Designing a minibinder against cyanophage Pam3 gp18

The most distinctive residue of this site is a tryptophan, set on a strand between a patch of nonpolar side chains and a polar C-terminal tail. It belongs to the target, a cyanophage baseplate Pam3 plug gp18 domain-containing protein, paired here with a 73-residue minibinder.

Target sequence: MREIPLRAIPNQRLAVTLDDANWLITVKTARNMMLCDIQRDDVMVIQGSRLIPNAPLIPYACLGSTGNFAVLTEQDELPWWEHFESTQTLIYWGNDDRSETHPAGD

Starting binder: QELEFFTKEKYWPKLLKLMGDHAALIGAAKTKKEAEKKAKKIKKVFKKKGYNVKVSVDYDEKRKRYEIYVKRQ

Predicted complex (target, then binder):
């Protein structure tokens, strides 16, 4: 799992290469909430989706077999840009960072 | 691949919820001894937070390293 550093600013766009894919992530403010767009290799995967806490941002059915993102918050509070450099963190995981059949701890 | 594992321990319980029934890759080391040492530390961190977890160490041939996975019990 990896941290993707966000700036504590209302609107931002970042390009990052993860697991041989070029991701373009837009995080933006609409009224009092955060929205996101995610592109993988120049293909829109999600657009105008509400930025939710502690859950995968890309629905399983939309993605197939690629990685995913989440915004981690301590109290399940909604993501808000003022906290992106302090108490709220964007993370990424690829399919190889998650195992359905891997025995953790015998 | 150059890994910077997610090390903000206060959010580690959120990883368990996020991964559900899947094990999550939480660390790695070049030797089995180092990986097992990290695994014991990781288990202690979760226990201090009130979580019983399973932690495993396995060699990954693709990445050429010992990998540390954590899963809720």

Structures and binding changes alike are computed rather than measured, and reflect how favorable each variant's predicted interface looks.

At the start, the binder's first helix lies across that tryptophan, W93, and target residues M1, A55, P56, A70 and L72. The binder's strands and nearby loops meet the target's tail from D96 onward. Each step mutates the best design so far, which I call the template.

1. The predicted affinity of the L15H variant, set against the starting template, comes out far behind. Binder L15 sits in the first helix and rests against target M1. With histidine there, the complex has no reliable predicted arrangement, so there are no new contacts to read. A polar ring is probably a poor substitute for leucine beside a greasy methionine. The template keeps L15.

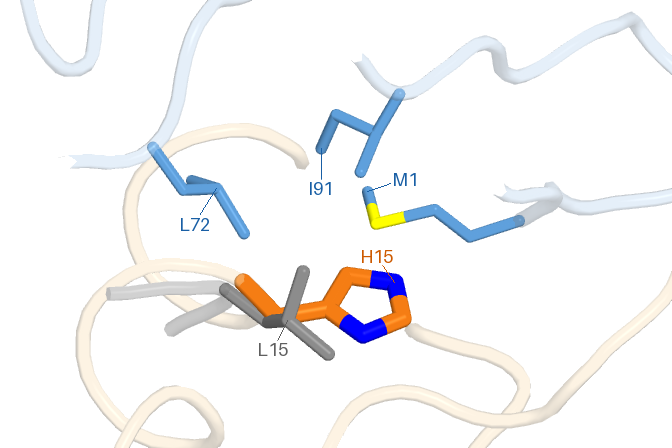
Binder mutation L15H, with the old side chain in gray, the new one in orange, and target M1, L72 and I91 in blue. These views use one predicted model apiece and draw its polar contacts as dashes; the text follows the consensus of the predictions, so the two can differ.

2. Basically, Y69F pushes predicted binding upward. On the binder's third strand, Y69 hydrogen bonds to the backbone of target D96 and touches H102. Phenylalanine, lacking the hydroxyl, lies against target S99 instead. Binder S56 and K71 lose their packing with target A104, and S56 also loses its hydrogen bond to the P103 backbone. These changes are mostly losses and don't explain the gain. Y69F goes into the template.

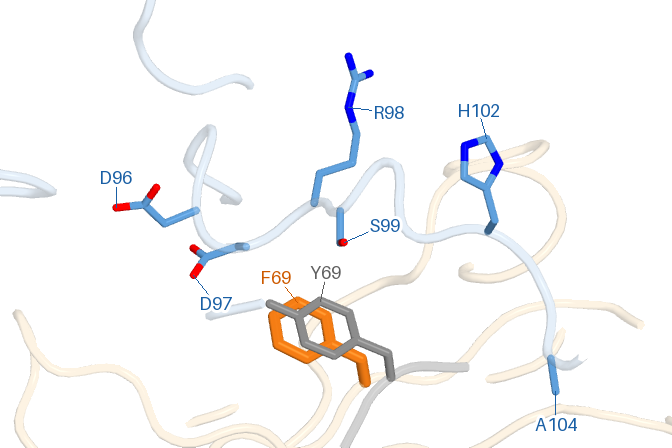
Binder mutation Y69F beside target D96, S99, H102 and A104.

3. Modelled binding after K62H/K71L is worse than that of the template. Both binder lysines are marginal here: K62, in a loop, grazes target D96, and K71, on the third strand, grazes P103. The variant docks differently, with H62 against target L35 and G48 and L71 finding no lasting partner. Removing two positive charges near an acidic tail may matter, but this step can't separate the mutations. Neither is kept.

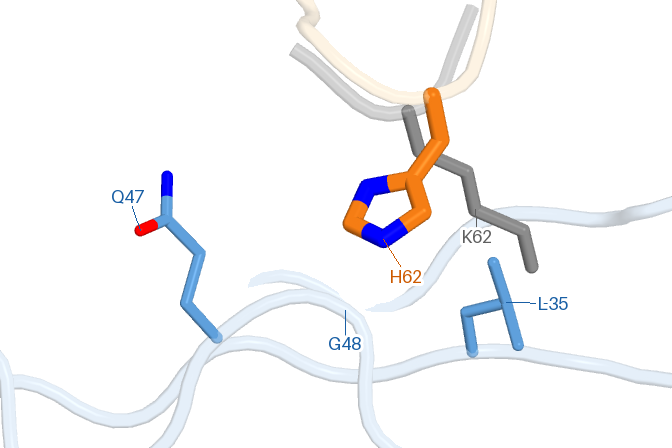
Binder mutation K62H near target L35, Q47 and G48, with the old binder overlaid on the new pose.

4. Set against the template, the L3D variant comes out about even in predicted affinity. In the binder's N-terminal loop, L3 touches target R2 and target L18 and makes a backbone hydrogen bond to R2. Aspartate holds none of these contacts, and binder F6 loses a backbone bond to target M1. Meanwhile, binder S56 and K71 regain target A104, which may offset the losses. The template is unchanged.

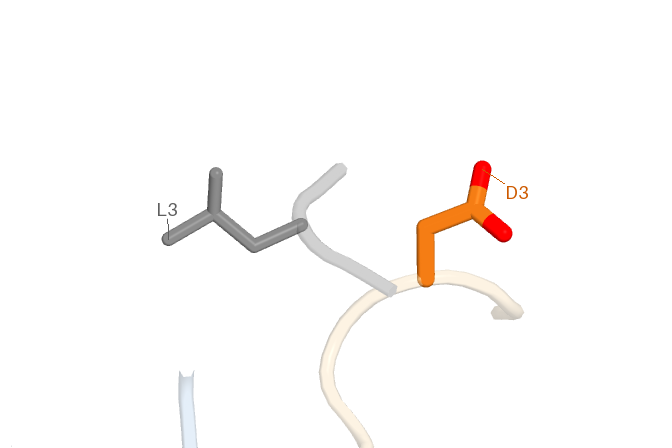
Binder mutation L3D, with the old binder overlaid on the new pose and no target residue close enough to draw.

5. K71L on its own pushes predicted binding downward. Binder K71 only brushes target P103, and leucine makes no consistent contact, so direct contacts explain little. Lysine's charge or its comfort in water may be what counts. This mutation could account for some of the loss in step 3, and K71 stays.

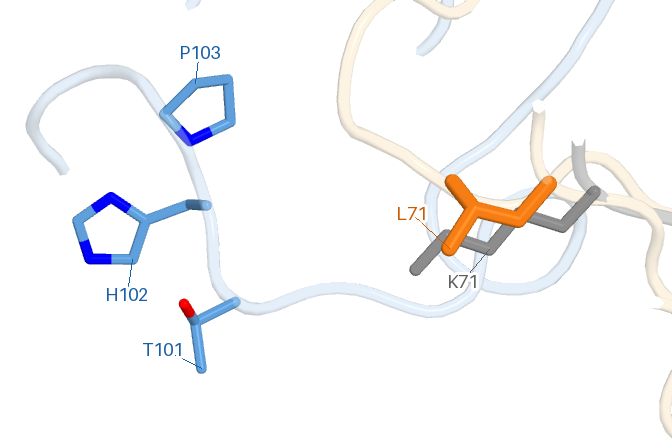
Binder mutation K71L near target T101, H102 and P103.

6. Computed binding after A23Q is far worse than the template's. Binder A23, in the loop after the first helix, pairs backbone to backbone with target S99. In the variant, the binder shifts, Q23 merely skims target G94 and N95, and binder M19 comes off target M1, W93 and R98. Glutamine has the same backbone groups as alanine, so the likely trouble is finding room for its longer side chain. A23 is retained.

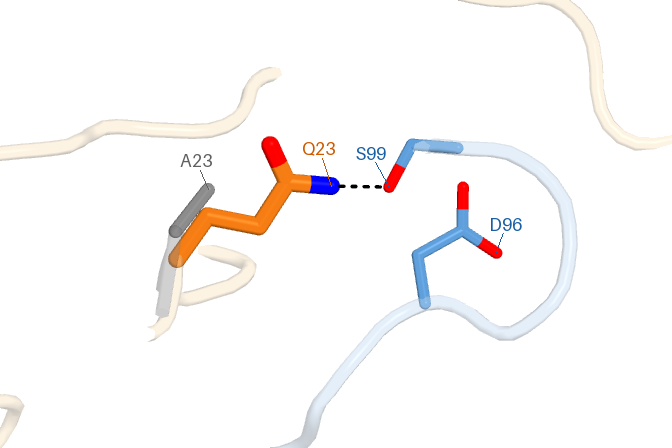
Binder mutation A23Q near target D96 and S99, with the old binder overlaid on the new pose.

7. The expected affinity of the F6K variant comes out behind the template's. Binder F6, in the N-terminal loop, nestles among target M1, L72, T89 and I91 and shares a backbone hydrogen bond with M1. Lysine hardly reaches target E3, and binder K8 loses its hydrogen bond to T89, although binder F69 gains contact with target R98. A nearby opposite charge seems a poor trade for that mostly nonpolar packing. The mutation is dropped.

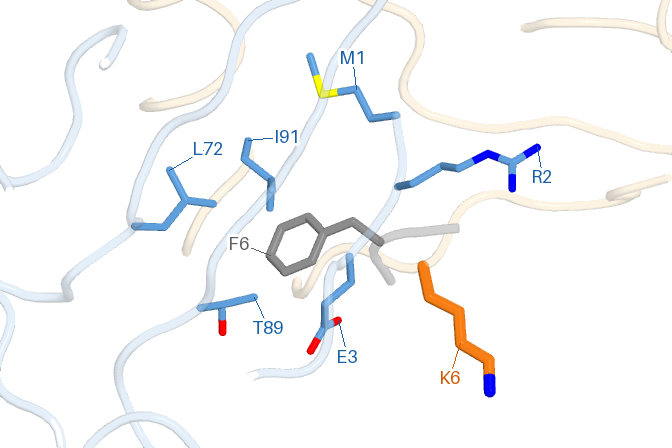
Binder mutation F6K with target M1, E3, L72, T89 and I91.

8. Basically, F6H moves modelled binding downward. Of phenylalanine's target partners, histidine keeps only M1. Binder K8 also loses its links to target E3 and T89, and binder Y11 slips off target T73. Taken with the lysine result, this suggests that the position benefits from hydrophobicity, and that a ring alone isn't enough. F6 stays.

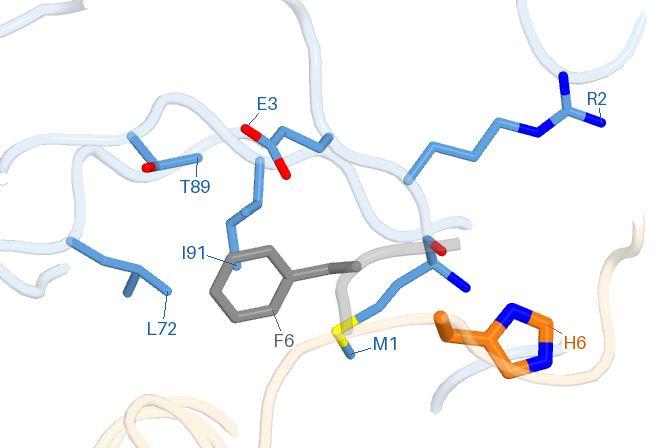
Binder mutation F6H with target M1, E3, L72, T89 and I91.

9. Predicted binding after L18F is far worse than that of the template. From the first helix, binder L18 fits among target A55, P56, A70 and W93. The phenylalanine variant can't be placed on the target with any confidence. Both side chains are hydrophobic, so my reading is that the larger, flat ring doesn't fit a hollow that accepts leucine. The template keeps L18.

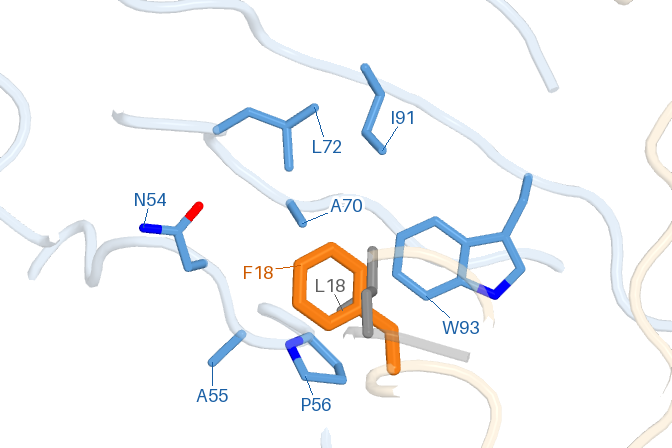
Binder mutation L18F among target A55, P56, A70 and W93.

10. The predicted affinity of the K14N/H22R variant, set against the template, comes out far ahead. In the first helix, binder K14 touches target N54 and forms a salt bridge with D76. Asparagine keeps N54 and swaps the bridge for a hydrogen bond to the target's T73 backbone, a job its short amide suits. In the following loop, binder R22 lies along target R98, S99 and E100, as histidine does, and adds a salt bridge to E100 despite the like charge of R98 nearby.

Elsewhere, binder K8 gains a backbone hydrogen bond to target E3, and binder Y11 gains contact with target Q88 and a bond to the S86 backbone. Binder F6 gives up target L72, I91 and its backbone bond to M1. Either mutation or both could drive the improvement, and both enter the template.

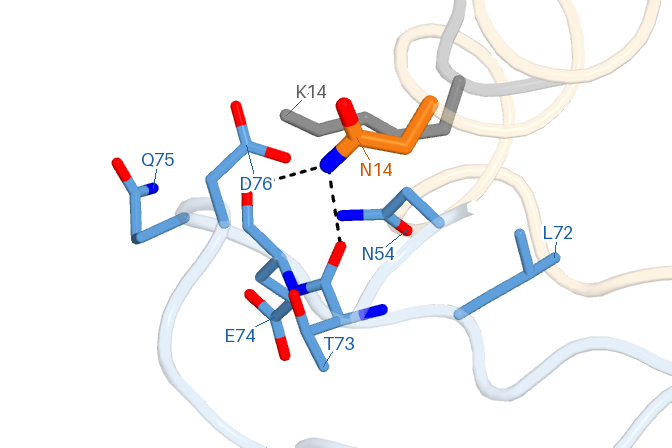
Binder mutation K14N beside target N54, T73, E74 and D76.

11. Y11F pushes computed binding sharply downward. Binder Y11, in the first helix, lies against target L72, T73, E74, T87, Q88 and T89, and hydrogen bonds to the backbone at S86 and Q88. Phenylalanine keeps the packing but loses those bonds, and binder D58 also lets go of target H102. Only the hydroxyl is removed, so it probably anchors the ring here, whereas the same change is favorable at binder position 69. Y11 stays.

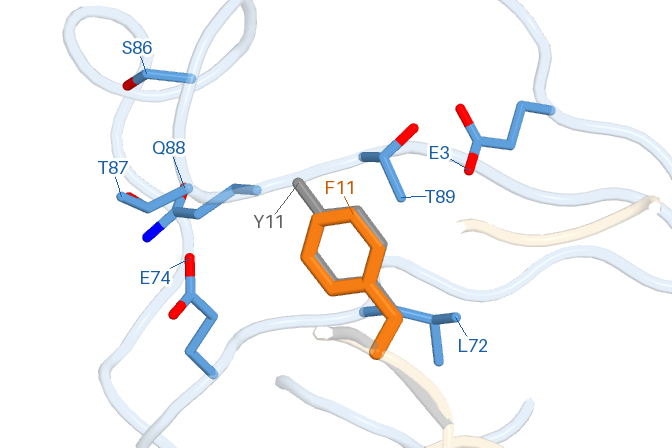
Binder mutation Y11F with target L72, E74, S86, T87, Q88 and T89.

12. Modelled binding after K8S is far worse than the template's. Just before the first helix, binder K8 holds target E3 through a salt bridge and a backbone hydrogen bond. Short, neutral serine has no stable partner. Farther away, binder A23 and L25 lose their backbone pairing with target S99 and D97, and binder R22 leaves S99. The lysine may therefore help seat the whole binder, and it remains in the template.

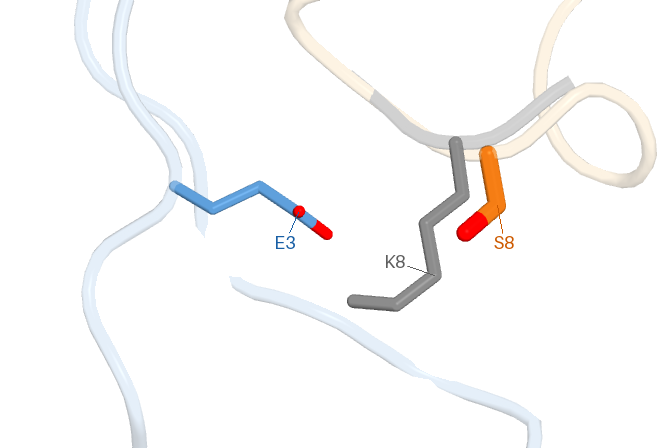
Binder mutation K8S beside target E3.

13. In predicted affinity, the Y11L/D58H variant comes out far behind the template. Leucine keeps tyrosine's contacts with target L72, T73 and E74 but loses the stretch from S86 to T89. On the binder's second strand, D58 touches and hydrogen bonds to target H102, while H58 finds no regular contact. The binder shifts, its L18 picks up target I91, and its K8 and K10 lose polar links to target E3, E74 and S86. Step 11 suggests that the missing hydroxyl could be enough, so the effect of D58H remains unknown. Both are dropped.

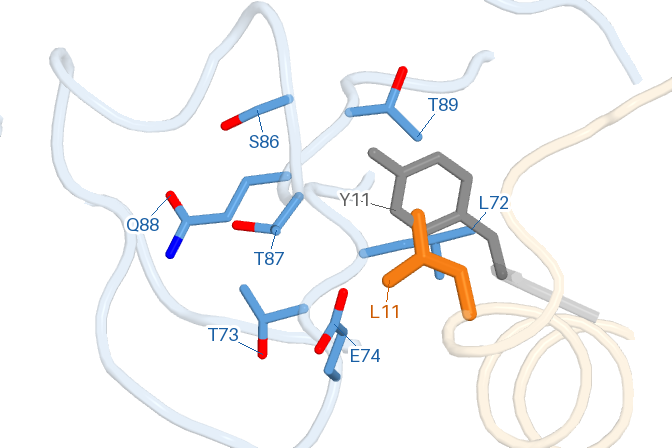
Binder mutation Y11L with target L72 to E74 and S86 to T89.

14. Basically, T7I pushes predicted binding upward. In the binder's N-terminal loop, T7 makes only glancing contact with target M1, E3 and I91. Isoleucine settles against target M1, R2 and I91, while binder F69 loses contact with target S99. Isoleucine is branched like threonine but larger and nonpolar, which plausibly covers this greasy patch better. T7I joins the template.

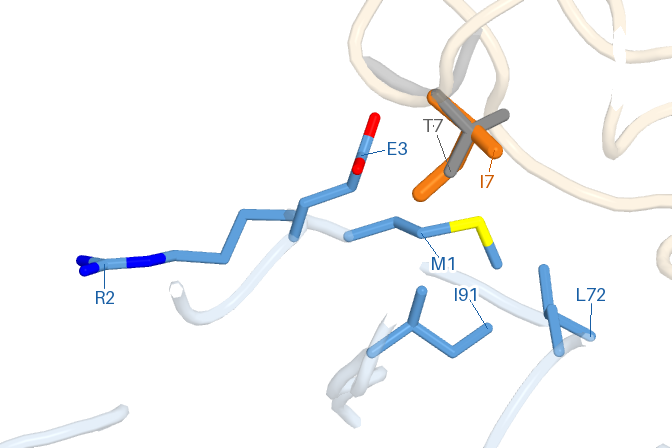
Binder mutation T7I with target M1, R2, E3 and I91.

15. Expected binding after K54N is about on par with that of the template. Binder K54, on the second strand, just brushes target A104, G105 and D106, and asparagine brushes only D106. There seems to be little at stake at the tip of the tail. The template keeps K54.

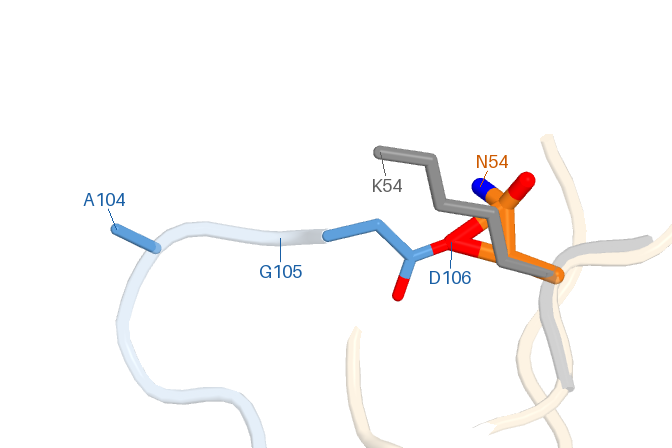
Binder mutation K54N near target A104, G105 and D106.

16. The computed affinity of the K10N/K62Y variant comes out far behind the template's. In the first helix, binder K10 forms a salt bridge with target E74 and a hydrogen bond to the S86 backbone. Asparagine still touches E74 and hydrogen bonds to it, but loses both of those links. Binder K62 pairs with target D96 in this template, whereas tyrosine makes no lasting contact. Binder K8 also loses its bridge to target E3, and binder L15 and L18 come off target L72 and N54, respectively. Lost charge pairing is a likely cause, though neither mutation is tested alone. Neither is kept.

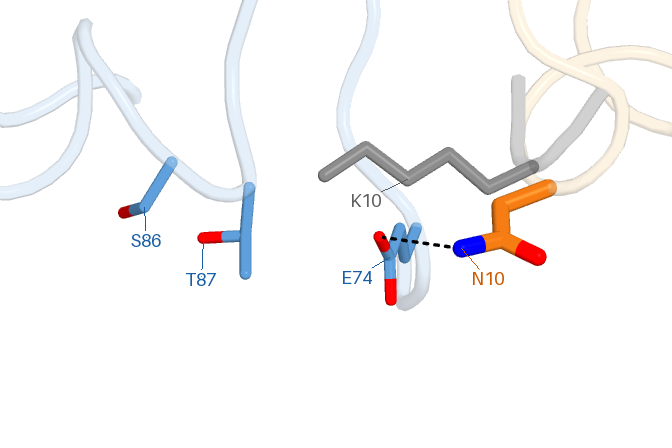
Binder mutation K10N beside target E74, S86 and T87.

The best design overall carries T7I/K14N/H22R/Y69F. It is predicted to bind far better than the starting binder, and its interface is modelled with confidence.

Final binder: QELEFFIKEKYWPNLLKLMGDRAALIGAAKTKKEAEKKAKKIKKVFKKKGYNVKVSVDYDEKRKRYEIFVKRQ

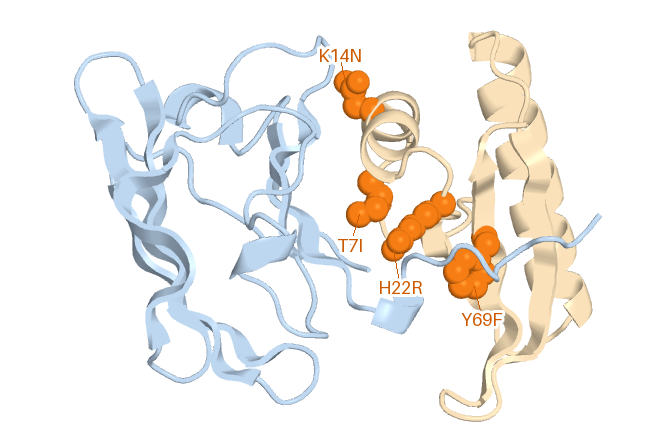
The final complex, with the target in pale blue, the binder in pale orange and the side chains that differ from the start as orange spheres.

So what does this target want? The predictions favor a closely fitted nonpolar center, with binder L18 against target W93, L15 against target M1 and L72, and M19 spanning target M1 and W93. Beside it, they favor hydrophobic side chains at binder positions 6 and 7, and a tyrosine at 11 that bonds to the target backbone.

Around that center, they favor positive charges facing the target's acids: binder K8 with E3, and probably K10 with E74 and K62 with D96. Binder N14 and R22 are favored as a pair. Along the target's tail, the preference is for a small residue at binder position 23 that allows backbone pairing, phenylalanine over tyrosine at 69, and lysine over leucine at 71. Binder positions 3 and 54 each tolerate the one change tried.

On the binder, the predictions argue against polar replacements at 6 or 15, extra bulk at 18 or 23, removing the hydroxyl at 11, and giving up the lysines that form salt bridges.